A tryptophan set in a helix was the most distinctive residue of this site, on a surface rich in glutamate and aspartate. The target was a DUF6429 family protein from a Streptococcus species, and the binder was an antibody Fv. All structures and changes in binding were computed, and none was checked by experiment.

Target sequence: MVKRSAEQAQLDLTLALMYLNRFRERLPKSWGDVKAPYQSWKDYDFDVINQLDEDALIYQSSHRAKYITLTEDGIARAKAILSELEIEDFDF

Starting Fv: VH: EVQLQESGPGLVQPSQSLSITCTVSGFSLSSYAVHWVRQSPGKGLEWLGVIWSQGTKSYNAAFISRLSISKDNSKSQVFFKMNSLQTNDTAIYFCVRMLKSSRSLAYWGQGTLVTVSA VL: DVLMTQTPLSLPVSLGDQASISCRSSQTLVLGDGPFFLEWYLQKPGQSPKLLIYKVSNRASGVPDRFSGSGSGTDFTLKISRVEAADLGVYYCFQSVRSPRTFGGGTKLEIK

In silico complex, binder last:
């Protein structure tokens, strides 16, 4: 396999960390089986966050927001990274 | 100006593989994602997958076992390959560039018709 | 998959009429505390789909203001205040928040 660049690794590992550190707001049961998306605190390099947002792997409502929201594409990519690294996925 | 052009085989036999090349101009593949969408009489418009600017891919789970997307940034080309075609894979196949700020499918190729027939 | 249900399937109109097209999703289209990611596309005969509306109510560049979108949650509407011949074709709604991204079945706007 071709080794990934350090830049790509920074993007991949940051996304994986966002997923590992994710949290989810609990929604009212009256809304049915709707679940809030997963979020993560914005504790990472701004250039990395901006690139992940531009690639639609996360969503940030503004550069000043305190957290990001993981997109379903971002979750799928993070799970693939965890699998490559042989890291066990988990649910709350 | 942003342009995308699909080039495919036209006719494919059942069980064979489909390969389509999307050639882009007016933007860099290192900066923008390219999506694939098809349109068929039976299923209408279906989103198939995406290759992101950094080269990672996301696939519609219904196609993940037989779909592969890749690209060559220096040639400005995206490659779509789908294995094990059946007659219900007959469709017009589009490559599409996303508009980053809106996450919308703003720039479409003209599409290439692929017919799967014995 | 998120099911996107459009009504009506066919909408016959006279030029100058108002038209209204409904799209209902099987799940909410909000992404975090951000906007709803619901889009509208128009496909004219022999052409590729073209973006009209993104994030429910924002018109794409060059789209006239007689097109307006509204809605929230799972229920969304596209209105055309005064239909012109250039507006005829098939309208699709599209969600981009749930994987896989999914389109509605289409609504054909046609002359009576």
């Amino acid at each position: 396999m071709v080794k990934r660049s350090a830049e790509q690794a920074q993007l991949d590992l940051t996304l994986a960390l966002m997923y590992l550190n994710r949290f989810r707001e609990r929604l009212p049961k009256s809304w049915g089986d709707v679940k809030a998306p997963y979020q993560s605190w914005k504790d990472y390099d701004f250039d990395v966050i901006n690139q992940l947002d531009e690639d639609a792997l996360i969503y940030q409502s503004s550069h000043r927001a305190k957290y990001i929201t993981l997109t379903e594409d971002g979750i799928a990519r993070a799970k693939a990274i965890l699998s490559e690294l042989e890291i066990e996925d988990f649910d709350f | 100006e942003v342009q995308l052009q699909e080039s495919g085989p036209g006719l494919v036999q059942p069980s064979q593989s489909l390969s389509i090349t999307c050639t882009v101009s007016g933007f860099s593949l290192s900066s923008y994602a390219v999506h694939w969408v098809r349109q068929s009489p039976g299923k209408g418009l279906e989103w198939l997958g995406v290759i992101w600017s950094q080269g990672t891919k996301s696939y519609n789970a219904a196609f993940i076992s037989r779909l592969s997307i890749s690209k060559d940034n220096s040639k400005s080309q995206v490659f779509f390959k789908m294995n094990s075609l059946q007659t219900n894979d007959t469709a017009i196949y589009f490559c599409v560039r996303m508009l980053k700020s809106s996450r919308s499918l703003a720039y479409w190729g003209q599409g290439t018709l692929v017919t799967v027939s014995a | 998959d998120v099911l996107m249900t459009q009504t009506p399937l066919s909408l016959p109109v006279s030029l100058g009429d108002q038209a209204s097209i409904s799209c209902r999703s099987s799940q909410t289209l909000v992404l975090g505390d951000g906007p709803f990611f619901l889009e509208w596309y128009l496909q004219k005969p022999g052409q590729s789909p073209k973006l009209l509306i993104y994030k429910v109510s924002n018109r794409a560049s060059g789209v006239p203001d007689r097109f307006s979108g509204s809605g929230s949650g799972t229920d969304f509407t596209l209105k055309i205040s005064r239909v012109e011949a250039a507006d005829l074709g098939v309208y699709y709604c599209f969600q981009s928040v749930r994987s896989p991204r999914t389109f509605g079945g289409g609504t054909k706007l046609e002359i009576k």

Numbering runs sequentially along each chain, not by an antibody scheme.

## Mutant 1: light-chain S99D+R101S

Light-chain S99D+R101S gave a predicted loss of binding relative to the starting design. The pair made CDR-L3 more negative, which plausibly suited an acidic target poorly. Neither design could be placed reliably on the target, so there were no contacts to test that idea against.

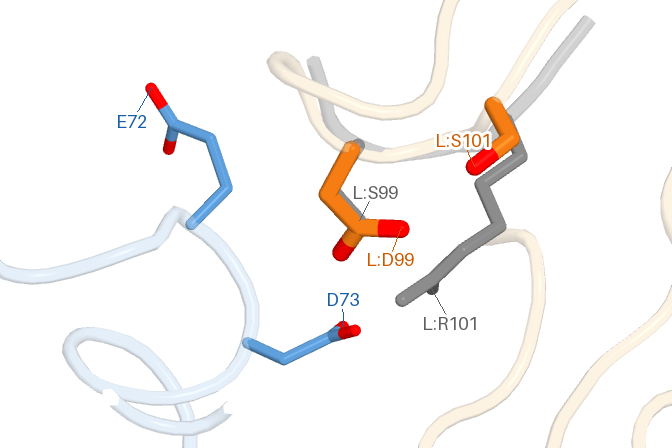
Light-chain S99D+R101S with target E72 and D73, with old side chains in gray, new ones in orange and target residues in blue. Only one of the repeated predictions is pictured each time, with dashes for its possible hydrogen bonds; only those that persist from model to model count as bonds in the text.

## Mutant 2: light-chain V30Y+R98H

Light-chain V30Y+R98H produced a large predicted gain and became the best design so far. The Fv now had a well-defined position on the target. In CDR-L1, light-chain Y30 hydrogen-bonded to target E25 and lay against target E25, L27, W31 and P37. In CDR-L3, light-chain H98 rested on target E72 and hydrogen-bonded to it.

Tyrosine seemed a natural match for its mixed patch, offering a ring to the nonpolar residues and a hydroxyl to the carboxylate. This mutant alone could not divide the credit between the mutations.

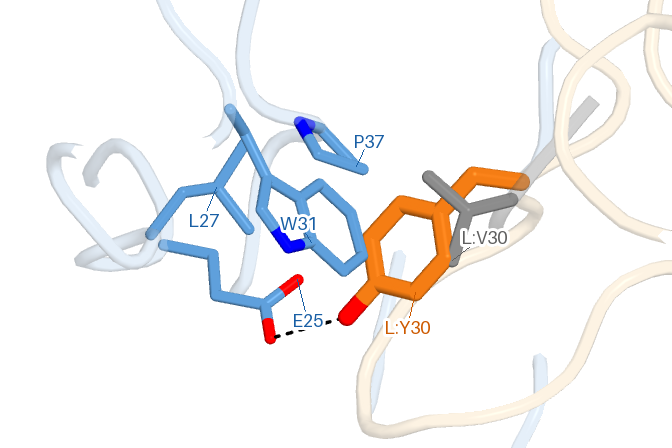
Light-chain V30Y with target E25, L27, W31 and P37.

## Mutant 3: light-chain D33G

Light-chain D33G left predicted binding essentially unchanged and was not kept. The CDR-L1 aspartate had hydrogen-bonded to target S61, but it also sat near the negative charge of target E25. Glycine gave up both while retaining the backbone hydrogen bond to E25, so the lost contact and the relieved repulsion may have cancelled.

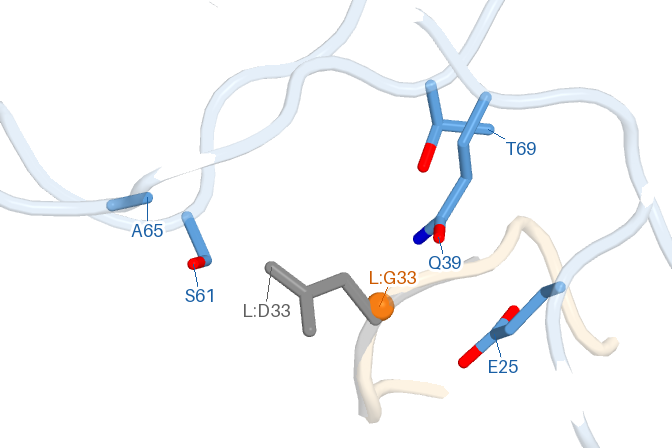
Light-chain D33G with target residues including E25 and S61.

## Mutant 4: heavy-chain S53G + light-chain D33N

Heavy-chain S53G + light-chain D33N was predicted to impair binding. The asparagine removed the charge conflict, kept the hydrogen bonds to target E25 and S61, and added one to target Y67. The CDR-H2 serine had only grazed target D55, and glycine made no lasting contact. These contacts did not explain the loss, though glycine may have loosened the loop.

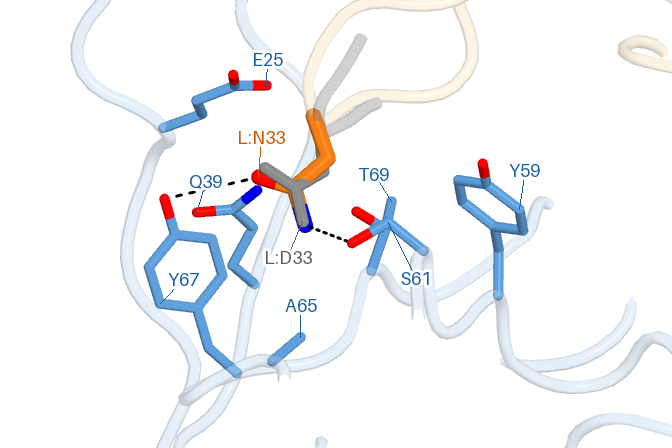
Light-chain D33N with target residues including E25, S61 and Y67.

## Mutant 5: heavy-chain W52K

Heavy-chain W52K caused a large predicted loss. The CDR-H2 tryptophan had only brushed target D55 and D73, whereas lysine lay against target D55 and L57 without forming a salt bridge. Elsewhere, heavy-chain R103 lost its salt bridge to target D53 and its contacts with target A56 and I58. The lysine may have paid the cost of bringing a charge into the interface without pairing it.

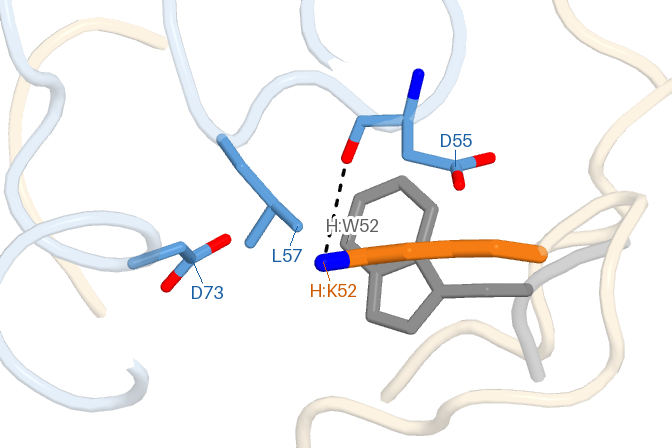
Heavy-chain W52K with target D55, L57 and D73, with the old binder superimposed on the new pose.

## Mutant 6: heavy-chain K100N + light-chain D33H

Heavy-chain K100N + light-chain D33H came out as a predicted loss. In CDR-H3, the lysine's salt bridge to target E54 became a neutral hydrogen bond. The histidine kept a bond to target S61 and reached target Y59 and Y67, but lost the backbone bond to target E25. Giving up the charge pair was a plausible cause, although either mutation could have contributed.

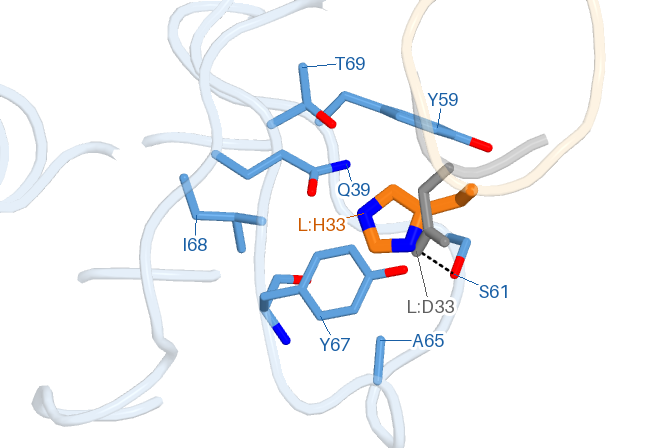
Light-chain D33H with target residues including Y59, S61 and Y67.

## Mutant 7: heavy-chain W52K + light-chain Y30S

Heavy-chain W52K + light-chain Y30S was predicted to impair binding severely, and the Fv no longer had a reliable placement. Serine presumably could not cover the patch around target W31 as tyrosine had. Since the lysine had already been very costly alone, the serine's share remained uncertain.

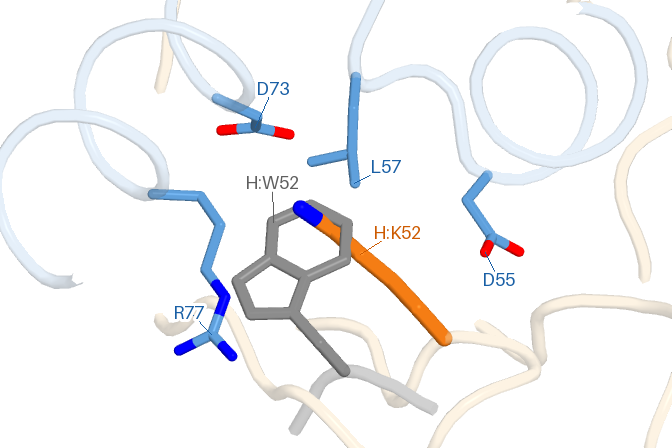
Heavy-chain W52K with target D55, L57, D73 and R77.

## Mutant 8: light-chain L31W+F36I

With light-chain L31W+F36I, the result was a predicted loss. Tryptophan kept the leucine's contact with target Y59 and extended to target T69 and T71, but isoleucine lost the phenylalanine's contact with target W31. Light-chain Y30 also let go of target E25 and L27. The added surface apparently did not repay the disturbance to CDR-L1.

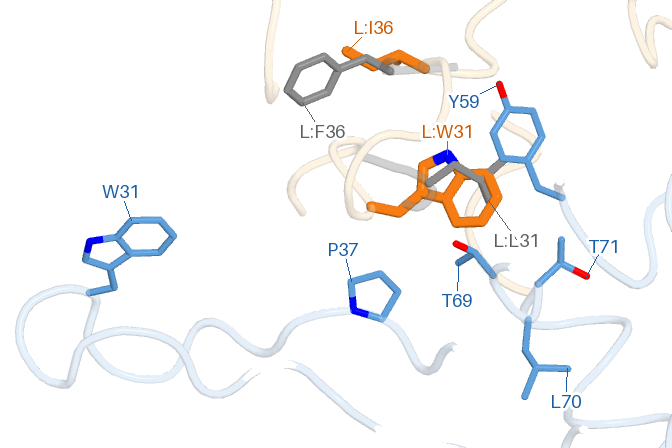
Light-chain L31W+F36I with target residues including W31, Y59, T69 and T71.

## Mutant 9: light-chain K55L+R101Q

Light-chain K55L+R101Q led to a large predicted loss. The CDR-L3 arginine had formed a salt bridge with target D73, while the CDR-L2 lysine had only skimmed target Y59. Neither replacement held a contact. The broken salt bridge was the obvious suspect, but both mutations removed positive charge facing an acidic target.

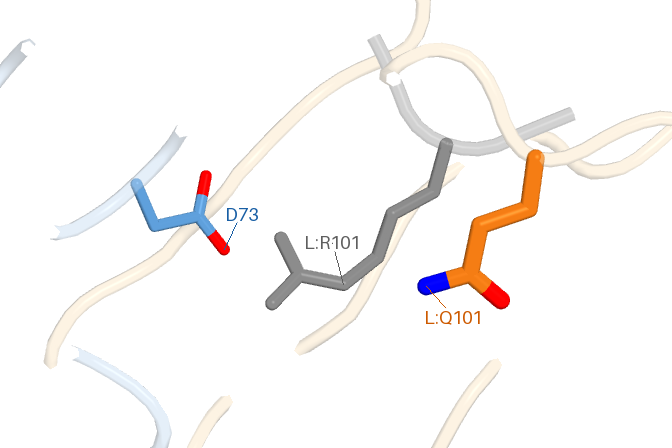
Light-chain R101Q with target D73.

## Mutant 10: heavy-chain W52R

Heavy-chain W52R was predicted to improve binding and was carried forward. Where tryptophan had made only glancing contact, arginine lay along target D55, L57 and D73, hydrogen-bonded to the D55 backbone and formed a salt bridge with D73. The predicted gain came even though heavy-chain K100 and R103 lost their salt bridges to target E54 and D53.

Lysine had carried the same charge with the opposite result. Arginine's longer reach and broad guanidinium group probably let it engage partners that lysine had missed.

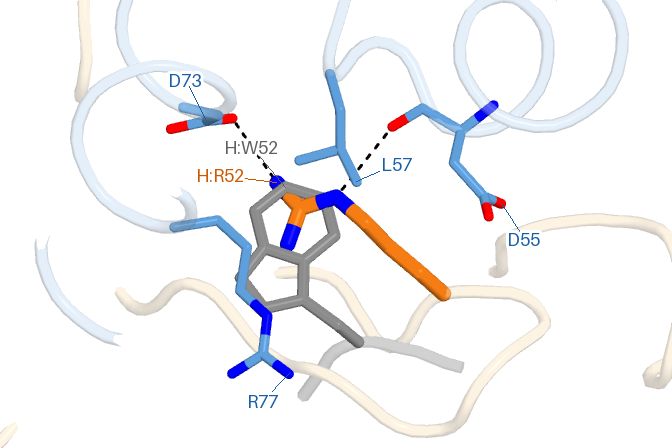
Heavy-chain W52R with target D55, L57, D73 and R77.

## Mutant 11: heavy-chain S30H + light-chain S99T

Heavy-chain S30H + light-chain S99T brought a predicted gain, and both mutations joined the best design so far. In CDR-H1, histidine reached target E7 and hydrogen-bonded to it, where serine had made no stable contact. In CDR-L3, threonine preserved the backbone bond to target E72 and added a hydrogen bond to target D73. Each supplied a donor to a carboxylate, so either or both could have helped.

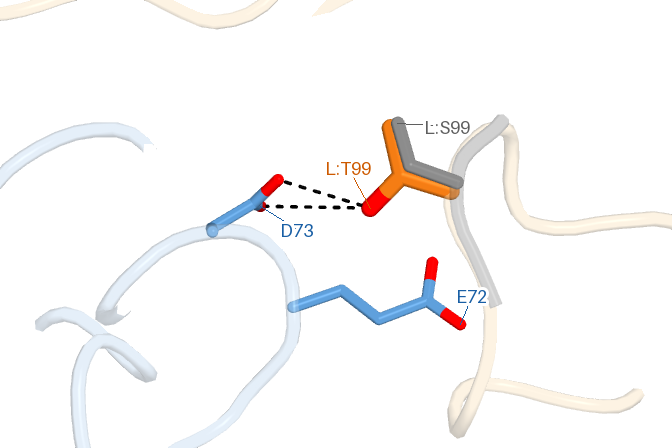
Light-chain S99T with target E72 and D73.

## Mutant 12: light-chain L31V

Light-chain L31V resulted in a large predicted loss. Valine still touched target Y59 and gained a backbone hydrogen bond to target T69, while light-chain D33 lost its backbone bond to target E25. The shorter, beta-branched side chain may have shifted CDR-L1, but the contacts hardly accounted for the size of the effect.

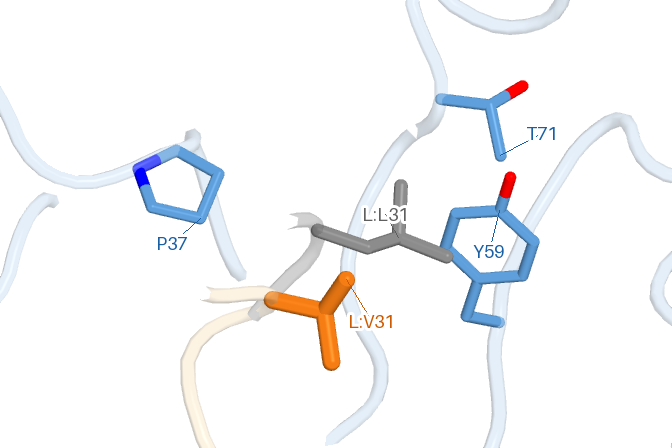
Light-chain L31V with target P37, Y59 and T71.

## Mutant 13: heavy-chain Y32S + light-chain P35D

Heavy-chain Y32S + light-chain P35D made no appreciable difference to predicted binding and was set aside. Serine gave up most of the tyrosine's contact with target E54, although heavy-chain R97 gained a salt bridge there. Aspartate hydrogen-bonded to target Y59, which proline had scarcely reached. These changes may have offset one another.

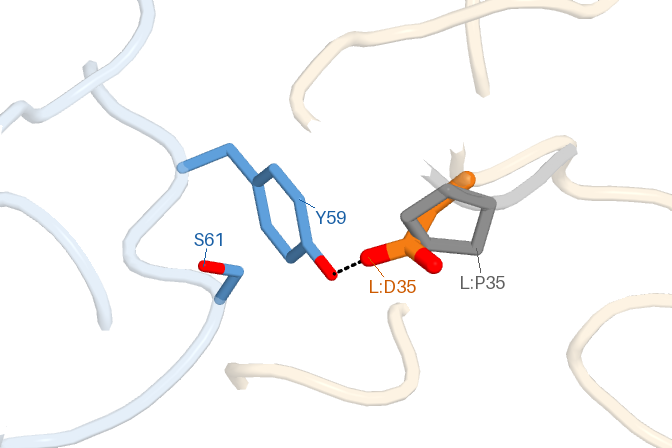
Light-chain P35D with target Y59 and S61.

## Mutant 14: heavy-chain S31Y + light-chain F36V

Heavy-chain S31Y + light-chain F36V was predicted to impair binding sharply. Tyrosine lost the serine's backbone bond to target Q51, valine fell short of target W31, and light-chain Y30 lost its hold on target E25. The resemblance to mutant 8 suggested that light-chain F36 helped position Y30, though it was never mutated alone.

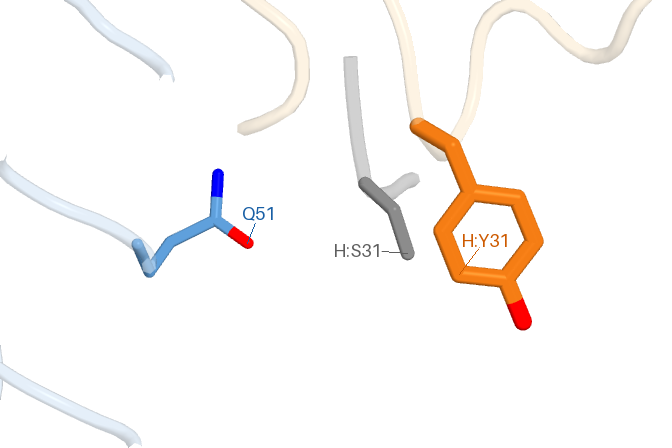
Heavy-chain S31Y with target Q51.

## Mutant 15: light-chain Y30V

Light-chain Y30V, a return to the starting residue, gave a large predicted loss. Valine kept none of the tyrosine's contacts with target E25, L27, W31 and P37. Even the heavy chain was affected, with CDR-H1 losing interactions with target E7, Q51 and E54. This mutant isolated the tyrosine's importance and suggested that it helped orient the whole Fv.

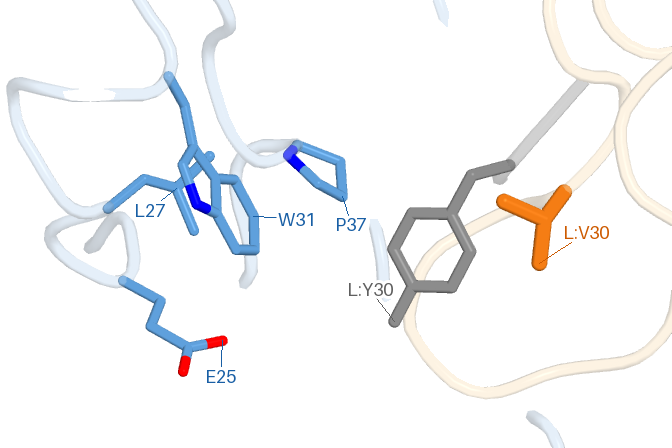
Light-chain Y30V with target E25, L27, W31 and P37.

## Mutant 16: heavy-chain R52F + light-chain F37Y

For heavy-chain R52F + light-chain F37Y, the predicted loss was large. Phenylalanine covered target D55, L57 and D73 as arginine had, but without the salt bridge or hydrogen bond. Light-chain position 37 touched target Y59 with either ring. The missing polar interactions were therefore the likelier cause, though the pairing left that unproven.

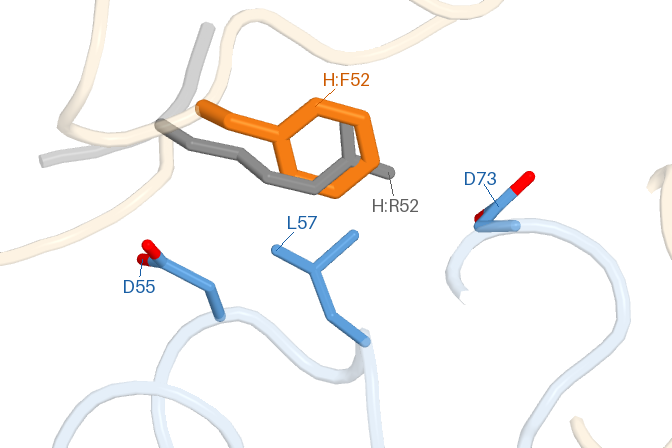
Heavy-chain R52F with target D55, L57 and D73.

## Mutant 17: heavy-chain S31F + light-chain L31V

Heavy-chain S31F + light-chain L31V was predicted to impair binding greatly. Phenylalanine retained the backbone bond to target Q51, and valine again contacted target Y59 and T69. Heavy-chain R103 recovered its salt bridge to target D53 without rescuing the design. Given mutant 12, the valine could have been enough to explain the result.

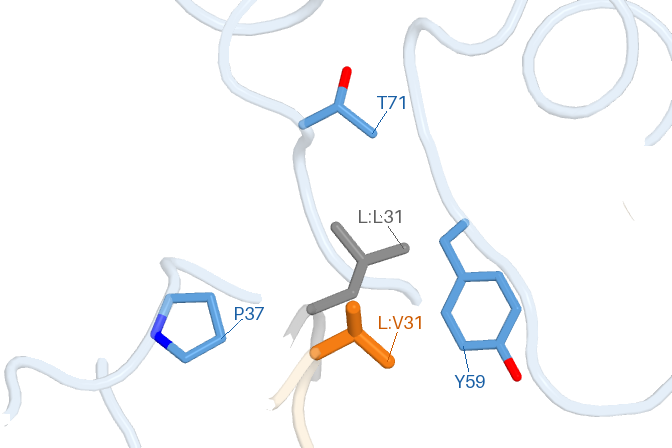
Light-chain L31V with target P37, Y59 and T71.

## Mutant 18: heavy-chain R52S+R103K

Heavy-chain R52S+R103K showed a large predicted loss. Serine merely touched target D55, giving up the arginine's bonds to the D55 backbone and target D73. The CDR-H3 lysine, replacing an arginine with only faint contacts, formed a salt bridge to target D53 and rested on target Y59. That new charge pair apparently could not replace what was lost at heavy-chain position 52.

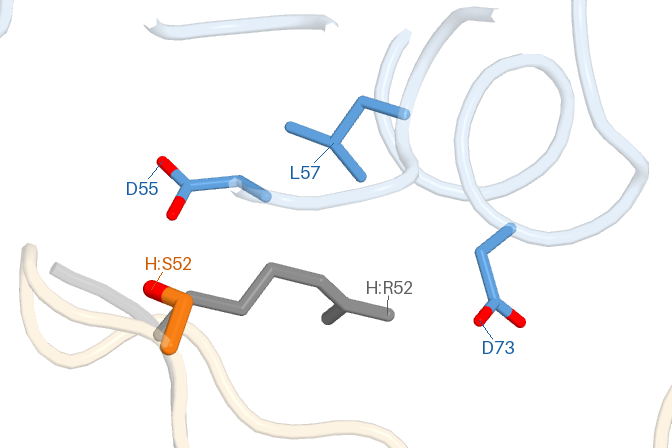
Heavy-chain R52S with target D55, L57 and D73.

## What the predictions favored

The best design overall was mutant 11, carrying heavy-chain S30H+W52R and light-chain V30Y+R98H+S99T. It had a confidently modelled interface and a large predicted gain over the start.

Final Fv: VH: EVQLQESGPGLVQPSQSLSITCTVSGFSLHSYAVHWVRQSPGKGLEWLGVIRSQGTKSYNAAFISRLSISKDNSKSQVFFKMNSLQTNDTAIYFCVRMLKSSRSLAYWGQGTLVTVSA VL: DVLMTQTPLSLPVSLGDQASISCRSSQTLYLGDGPFFLEWYLQKPGQSPKLLIYKVSNRASGVPDRFSGSGSGTDFTLKISRVEAADLGVYYCFQSVHTPRTFGGGTKLEIK

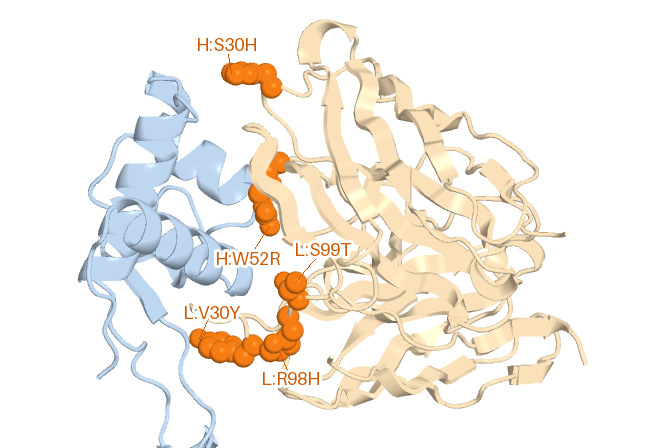
The final complex, with the target in pale blue, the binder in pale orange and side chains that differ from the start as orange spheres.

In CDR-L1, the predictions favored aromatic and nonpolar side chains: light-chain Y30 across target E25, L27, W31 and P37, light-chain F36 against target W31, and light-chain L31 and F37 against target Y59. Single mutations supported the tyrosine and leucine most directly.

Against the target's acids, they favored well-placed hydrogen-bond donors, above all heavy-chain R52 spanning target D55 and D73. Heavy-chain H30 at target E7, and light-chain H98 and T99 at target E72 and D73, fitted the same pattern, though each arrived with another mutation.

The changes to avoid were small residues at light-chain position 30, valine at light-chain 31 and lysine at heavy-chain 52. Paired mutations also argued against phenylalanine or serine at that heavy-chain position, losing the ring at light-chain 36, and stripping positive charge from the loops. New contacts elsewhere did not make up for disturbing these anchors.